# Nanobody mutations against an Eggerthellaceae iron transporter

Target, the iron transporter: MEVTLQGGTGKATVESPAKILADNGAMTAVIVWSSPNYDKMVVGGVEYLPVPRAGNSTFEIPVSALDVDIPIQAETTAMSEPHMIDYTLHFDSSTLK

Starting nanobody (both chains are numbered sequentially): QVQLQESGGGLVQAGDSLRLSCTTSGSSFRISYFGWFRQAPGEEREFGASIDVFGDTSYADSVKGRFTISRDNAKNTVYLQMNSLKAEDTAVYYCAAYLRRPGGPSGQEEYWGQGTQVTVSS

Backbone model:
């Protein structure tokens, strides 16, 4: 499913398309950031930590809505101290079967 | 609740192969993200390999090309095939599972096995 990130300085991106797991009527997206320095996401007021892997920061997060901008937060450690940054995610339903 | 049990560790010689198994209890296997980690004496636990629910894998550089993670959903088991073992691979190997937890204080839960010792003599 195609996904778009907006926010921050505009330099950060996420891989698109995102892999989607559908289970028990819920959808979970695999979000892969453009950098290994993201150590936390907040989605719907709930904190998520990265899943373990080599390379860029990867998260499994719920998809609560399609075709709307979903407010999220993410923490980067790329600077001298961690910064929580506001972003939006948009999931394009035209790519969902 | 998820419980993980590692098996297959032991004493081998450099150059040997060994296959570790991690068997899960509970109904959450097919939706879980799994990893193998290792910890040598006096060192911090380090990432070795991971496999997602889609079967996509990732490896630390130190084991890439020698270790292979796989999963068998029918047996609720994750494997780590270790080839061309070296003395520096000596460690306790741990299986971990990561499961999304809707409605909890965090969005996911992390489960660990007790570990299995792998010793590689030269």
């Amino acid at each position: 499913m195609e996904v778009t990130l907006q926010g921050g300085t505009g330099k950060a991106t996420v891989e698109s398309p995102a892999k989607i797991l559908a289970d028990n009527g819920a959808m979970t997206a695999v979000i892969v950031w453009s950098s290994p320095n993201y150590d936390k996401m907040v989605v719907g007021g709930v904190e998520y930590l990265p899943v373990p892997r080599a390379g860029n920061s990867t998260f499994e997060i719920p998809v609560s809505a399609l075709d709307v901008d979903i407010p999220i937060q993410a923490e980067t450690t790329a600077m001298s101290e961690p910064h929580m940054i506001d972003y939006t995610l948009h999931f394009d339903s035209s790519t969902l079967k | 609740q998820v419980q993980l049990q590692e098996s297959g560790g032991g004493l081998v010689q450099a150059g040997d192969s060994l296959r570790l198994s991690c068997t899960t209890s509970g109904s959450s296997f097919r939706i879980s993200y799994f990893g193998w980690f290792r910890q040598a004496p006096g060192e911090e636990r380090e990432f070795g390999a991971s496999i997602d629910v889609f079967g996509d894998t990732s490896y630390a550089d130190s084991v890439k090309g020698r270790f292979t993670i796989s999963r068998d959903n029918a047996k609720n088991t994750v494997y780590l095939q270790m080839n061309s073992l070296k003395a520096e691979d000596t460690a306790v190997y741990y299986c971990a599972a990561y499961l999304r937890r809707p409605g909890g204080p965090s969005g996911q839960e992390e489960y660990w096995g007790q570990g299995t010792q792998v010793t590689v003599s030269s």

All structures and binding effects here are computed, and only experiments could confirm them.

## Arg100 to Ser and Gly107 to Ser

Q: In the binder's CDR3 loop, Arg100 forms a salt bridge with target Glu60 and a hydrogen bond with target Thr28, while Gly107 bonds backbone to backbone with target Glu47. Should I expect serines at both positions to boost binding?

A: No, expect a steep decline, with no reliable pose for the variant. Serine lacks arginine's reach and charge, and has less backbone freedom than glycine. Either mutation could be responsible.

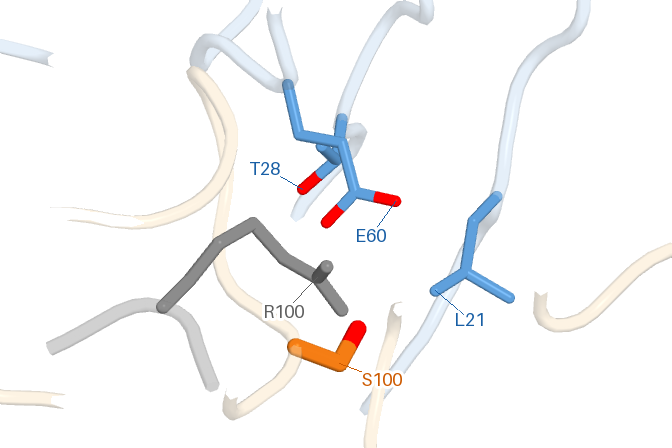
Arg100 to Ser on the parent's pose near target Leu21, Thr28 and Glu60, with the old side chain gray, the new one orange and the target blue. Only one of the repeated predictions is pictured each time, with dashes for its possible hydrogen bonds; only those that persist from model to model count as bonds in the text.

## Ile31 to Val and Tyr59 to Gln

Q: Binder Ile31, in CDR1, rests against target Leu21 and Asp23, and Tyr59, in CDR2, grazes target Ala54. Would valine at 31 and glutamine at 59 strengthen the modelled grip?

A: No, predicted binding stays roughly where it was, and the parent sequence stands. Val31 only brushes Asp23, and Gln59 still grazes Ala54. The lost Leu21 contact seems to matter little.

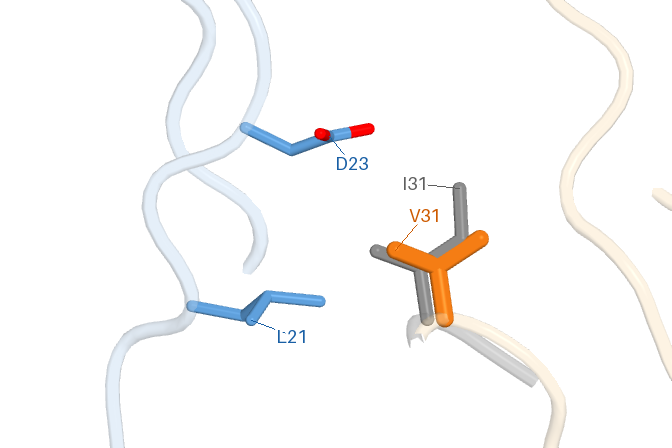
Ile31 to Val beside target Leu21 and Asp23.

## Asp52 to Trp and Tyr59 to Met

Q: Binder Asp52, in CDR2, makes a salt bridge with target Lys19, while Tyr59 skims target Ala54. In what direction, if any, would tryptophan at 52 and methionine at 59 move predicted binding?

A: Sharply downward, and the model cannot place the binder with confidence. Position 59 has already tolerated a change, so suspicion falls on tryptophan, which replaces a small charged group with a bulky ring.

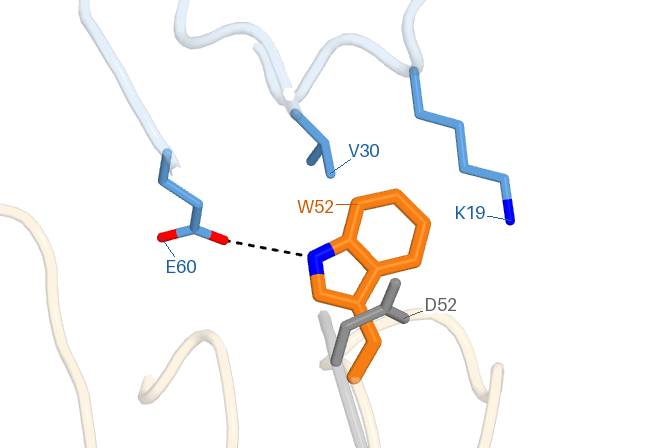
Asp52 to Trp with target Lys19, Val30 and Glu60.

## Asp52 to Glu and Phe54 to Leu

Q: Near binder Asp52 and its salt bridge to target Lys19, binder Phe54 lies against target Lys19, Ile20 and Leu21. Should I expect glutamate at 52 and leucine at 54 to boost binding?

A: No, expect a decline. The binder repositions, and neither new residue holds a lasting contact. Binder Asp56 trades target Lys19 for Arg53, and binder Tyr33 loses its hydrogen bond to target Pro52. Preserving charge and hydrophobicity is apparently not enough when length and shape change.

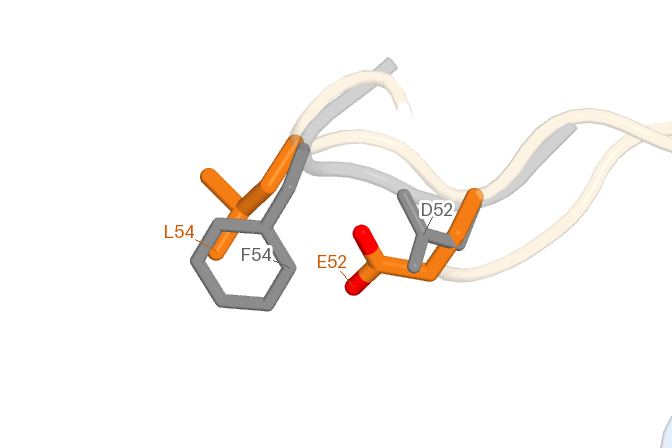
Phe54 to Leu and Asp52 to Glu, with the old binder laid onto the new pose and no target residue near enough to draw.

## Tyr33 to Arg and Gly107 to Asp

Q: Binder Tyr33, in CDR1, covers target Val51 and Pro52 and bonds to the latter's backbone. Gly107 bonds to target Glu47. Would arginine at 33 and aspartate at 107 strengthen the modelled grip?

A: No, the predicted grip weakens. Arg33 still meets Val51 and Pro52 but sits close to the target's positive Arg53, and Asp107 has no steady partner. Repulsion may hurt at both sites, since Glu47 shares aspartate's charge. New contacts elsewhere, including binder Ser32 to target Glu60, do not compensate.

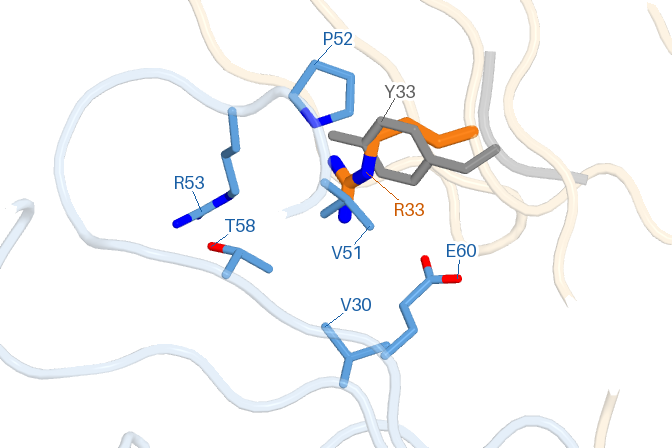
Tyr33 to Arg among target Val51, Pro52, Arg53 and Glu60.

## Ile31 to Leu and Gly107 to Leu

Q: Binder Ile31 touches target Leu21 and Asp23, and Gly107 pairs with the backbone of target Glu47. In what direction, if any, would leucine at both positions move predicted binding?

A: Far downward, with no dependable pose. Since position 31 accepted valine, Gly107 is the likelier cause. Its backbone pairing may require a shape that residues with side chains adopt poorly.

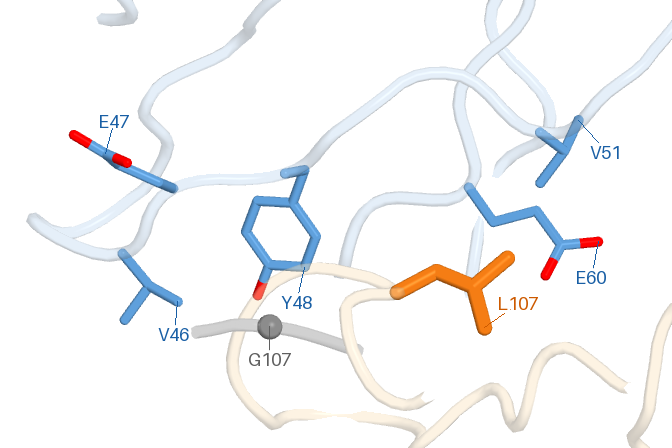
Gly107 to Leu on the parent's pose near target Val46, Glu47 and Tyr48.

## Ser58 to Ala and Gly107 to Asp

Q: Binder Ser58, in CDR2, sits against target Arg53 and bonds to the backbone of target Ala54, while Gly107 bonds to target Glu47. Should I expect alanine at 58 and aspartate at 107 to boost binding?

A: No, expect a large decline and no trustworthy pose. The earlier Asp107 variant suffered less, which hints that serine's hydroxyl matters, although the different partner mutations cloud the comparison.

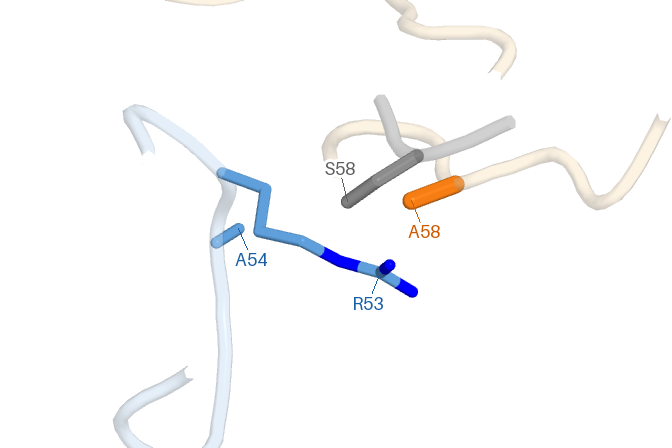
Ser58 to Ala beside target Arg53 and Ala54.

## Pro102 to Ser and Glu110 to Tyr

Q: Binder Pro102 and Glu110, both in CDR3, have no consistent contact with the target. Would serine at 102 and tyrosine at 110 strengthen the modelled grip?

A: Yes, predicted binding strengthens, and this variant becomes the parent sequence. Ser102 bonds to target Asp23. Tyr110 settles against target Leu49 and Pro52 and bonds to the backbone of Pro50, plausibly because a ring with a hydroxyl suits nonpolar side chains beside exposed backbone.

The binder also moves. Its Tyr98 gains target Val51, while its Asp52 gives up target Lys19, its Val53 leaves target Leu21, and its Tyr33 loses the bond to Pro52.

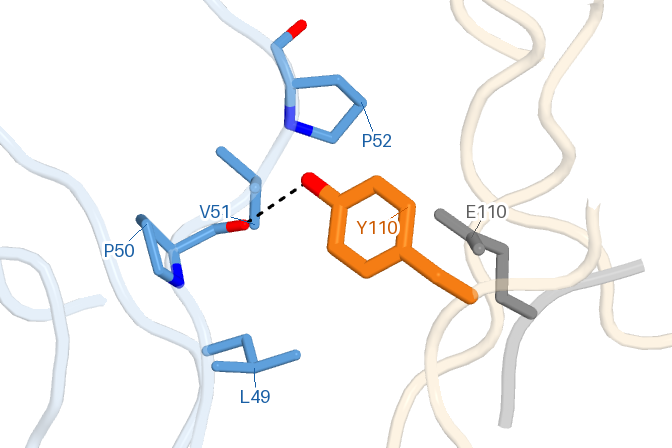
Glu110 to Tyr with target Leu49, Pro50, Val51 and Pro52.

## Ser32 to Thr and Gln108 to Ser

Q: In the new parent sequence, CDR1's Ser32 grazes target Glu60, and CDR3's Gln108 has no stable contact. In what direction, if any, would threonine at 32 and serine at 108 move predicted binding?

A: Upward, and both mutations are carried forward. Thr32 still only grazes Glu60, but Ser108 bonds to the backbone of target Leu49, and binder Pro105 and Gly107 gain backbone bonds to target Glu47. Despite some lost packing elsewhere, the shorter side chain may let CDR3 lie more snugly along this stretch.

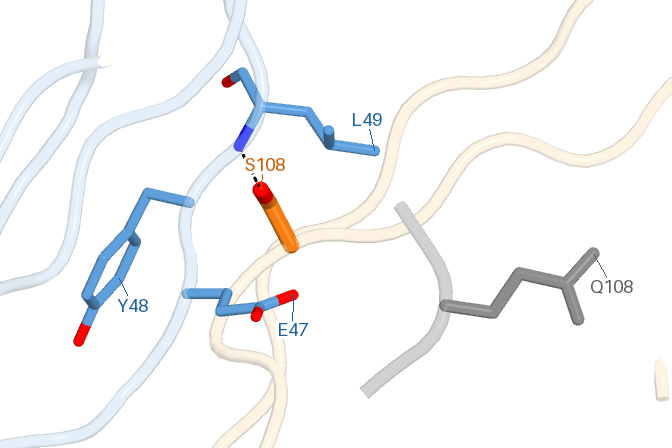
Gln108 to Ser near target Glu47, Tyr48 and Leu49, with the old binder laid onto the new pose.

## Tyr59 to Leu and Tyr110 to Val

Q: Binder Tyr59 brushes target Ala54, while Tyr110 contacts target Leu49, Pro50 and Pro52. Should I expect leucine at 59 and valine at 110 to boost binding?

A: No, expect a severe decline. Leu59 drops its faint contact, and Val110 retains only Pro52. Losing tyrosine's broad ring and hydrogen bond at 110 is the likelier explanation.

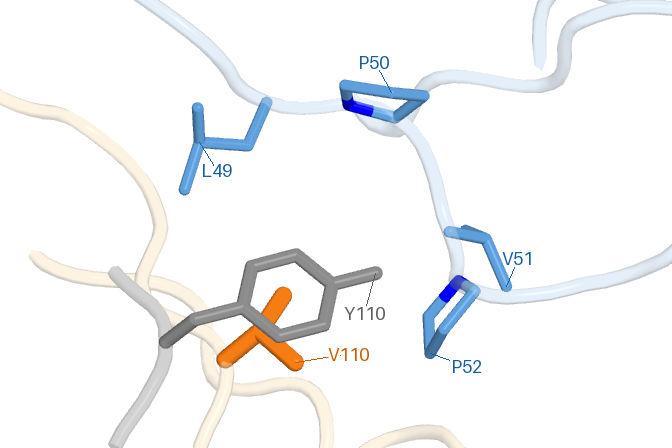
Tyr110 to Val with target Leu49, Pro50, Val51 and Pro52.

## Ser50 to Trp and Ser106 to Trp

Q: Binder Ser50, in CDR2, nestles against target Pro52 and bonds to its backbone. Ser106, in CDR3, skims target Val46 and Glu47. Would tryptophan at both positions strengthen the modelled grip?

A: No, the predicted grip weakens greatly, and no convincing pose emerges. Several binder aromatics already surround Pro52, so position 50 probably has no room for another, though Trp106 may also interfere.

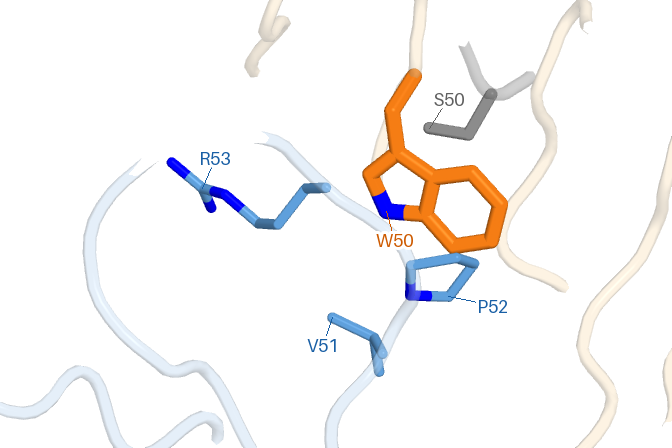
Ser50 to Trp beside target Val51, Pro52 and Arg53.

## Tyr33 to Trp and Pro105 to Ser

Q: Binder Tyr33 covers target Val51 and Pro52 and now bonds to target Glu60. CDR3's Pro105 pairs with the backbone of target Glu47. In what direction, if any, would tryptophan at 33 and serine at 105 move predicted binding?

A: It stays about level, so the parent sequence is kept. Both new residues preserve these contacts. Tryptophan likewise offers a ring and a hydrogen bond donor, and the backbone bond at 105 evidently does not need proline.

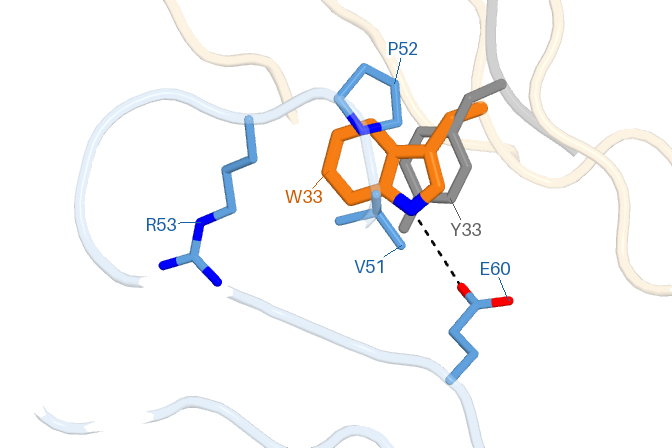
Tyr33 to Trp among target Val51, Pro52, Arg53 and Glu60.

## Ser50 to Tyr and Ser58 to Lys

Q: Binder Ser50 bonds to the backbone of target Pro52, and Ser58 to that of target Ala54 while touching target Arg53. Should I expect tyrosine at 50 and lysine at 58 to boost binding?

A: No, expect a major decline, with no credible placement of the binder. Both mutations replace a compact hydroxyl with something much larger, so crowding is plausible. Lysine may also be repelled by Arg53.

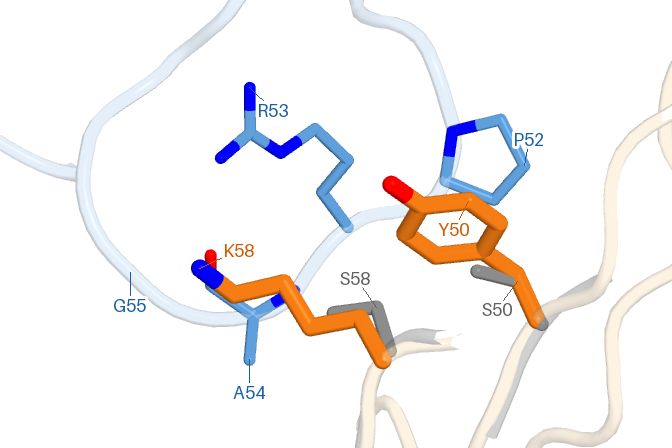
Ser50 to Tyr and Ser58 to Lys on the parent's pose near target Pro52, Arg53 and Ala54.

## Arg30 to Lys and Tyr59 to Phe

Q: Binder Arg30, in CDR1, forms a salt bridge with target Asp23, and Tyr59 lightly touches target Ala54. Would lysine at 30 and phenylalanine at 59 strengthen the modelled grip?

A: No, predicted binding hardly moves, and neither mutation is kept. Phe59 still brushes Ala54, while Lys30 finds no regular partner, suggesting that this salt bridge is dispensable.

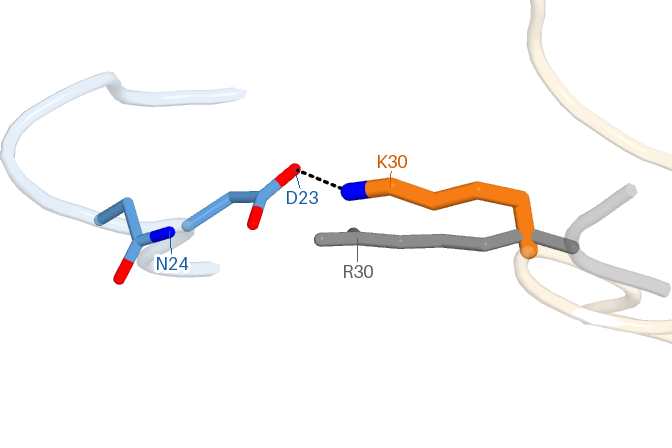
Arg30 to Lys near target Asp23 and Asn24.

## Gly107 to Asp and Ser108 to Ile

Q: Binder Gly107 and Ser108 bond to the backbones of target Glu47 and Leu49, respectively. In what direction, if any, would aspartate at 107 and isoleucine at 108 move predicted binding?

A: Steeply downward, and the pose becomes unreliable. Aspartate would put negative charge near Glu47, while isoleucine adds bulk and removes a hydroxyl. Either could lift CDR3 off the target.

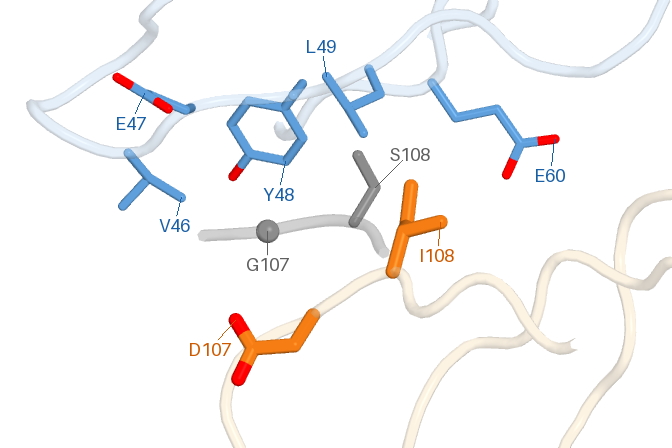
Ser108 to Ile and Gly107 to Asp near target Val46, Glu47, Tyr48 and Leu49.

## Val53 to Arg and Arg101 to Leu

Q: Neither binder Val53, in CDR2, nor Arg101, in CDR3, holds a steady contact in the parent sequence. Should I expect arginine at 53 and leucine at 101 to boost binding?

A: Yes, a boost is predicted, and both mutations are adopted. The binder's new Arg53 just reaches target Leu21, Asp23 and Glu60, while Leu101 remains unengaged. Attraction to the acidic residues may help, but such faint contacts do not explain the gain.

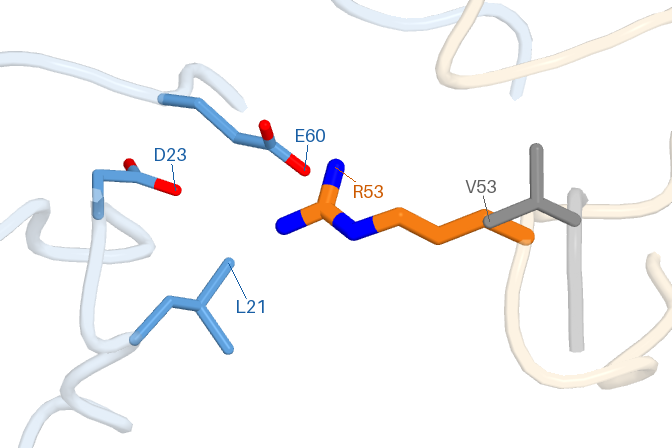
Binder Val53 to Arg near target Leu21, Asp23 and Glu60.

## The best design

The best design carries Ser32 to Thr, Val53 to Arg, Arg101 to Leu, Pro102 to Ser, Gln108 to Ser and Glu110 to Tyr. It is predicted to bind far better than the start, through a confidently modelled interface.

Final sequence: QVQLQESGGGLVQAGDSLRLSCTTSGSSFRITYFGWFRQAPGEEREFGASIDRFGDTSYADSVKGRFTISRDNAKNTVYLQMNSLKAEDTAVYYCAAYLRLSGGPSGSEYYWGQGTQVTVSS

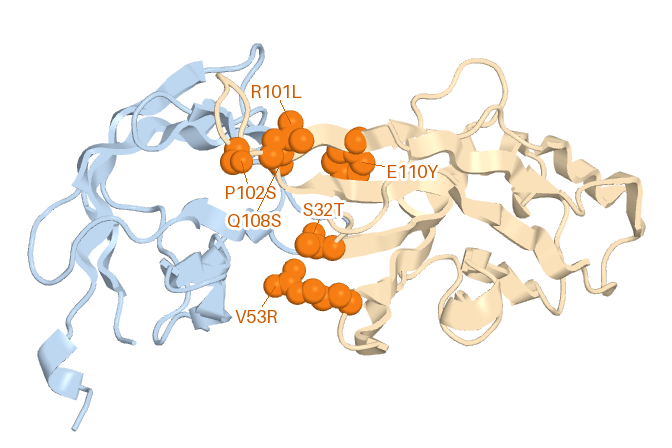
The final complex, with the target pale blue, the binder pale orange and the changed side chains as orange spheres.

## What this target wants

Mutations came in pairs, so preferences at single positions are inferences.

The predictions favor aromatic rings around target Leu49, Val51 and Pro52, supplied by binder Tyr33, Tyr98, Tyr110 and the framework's Phe37 and Phe47. Tryptophan also serves at 33, whereas variants with arginine there or valine at 110 fall behind.

They favor small residues along the target's exposed backbone. Binder Ser50, Ser58 and Ser108 bond to target Pro52, Ala54 and Leu49, while binder Pro105 and Gly107 pair with target Glu47. Every variant replacing Gly107 loses ground.

They also favor positive charge toward target Asp23 and Glu60, which binder Arg100 bridges while bonding to target Thr28. Binder positions 30, 31, 59 and 105 appear to tolerate some change. The modelled results argue against bulk at binder positions 50, 52, 58 and 108, positive charge beside target Arg53, and negative charge beside target Glu47.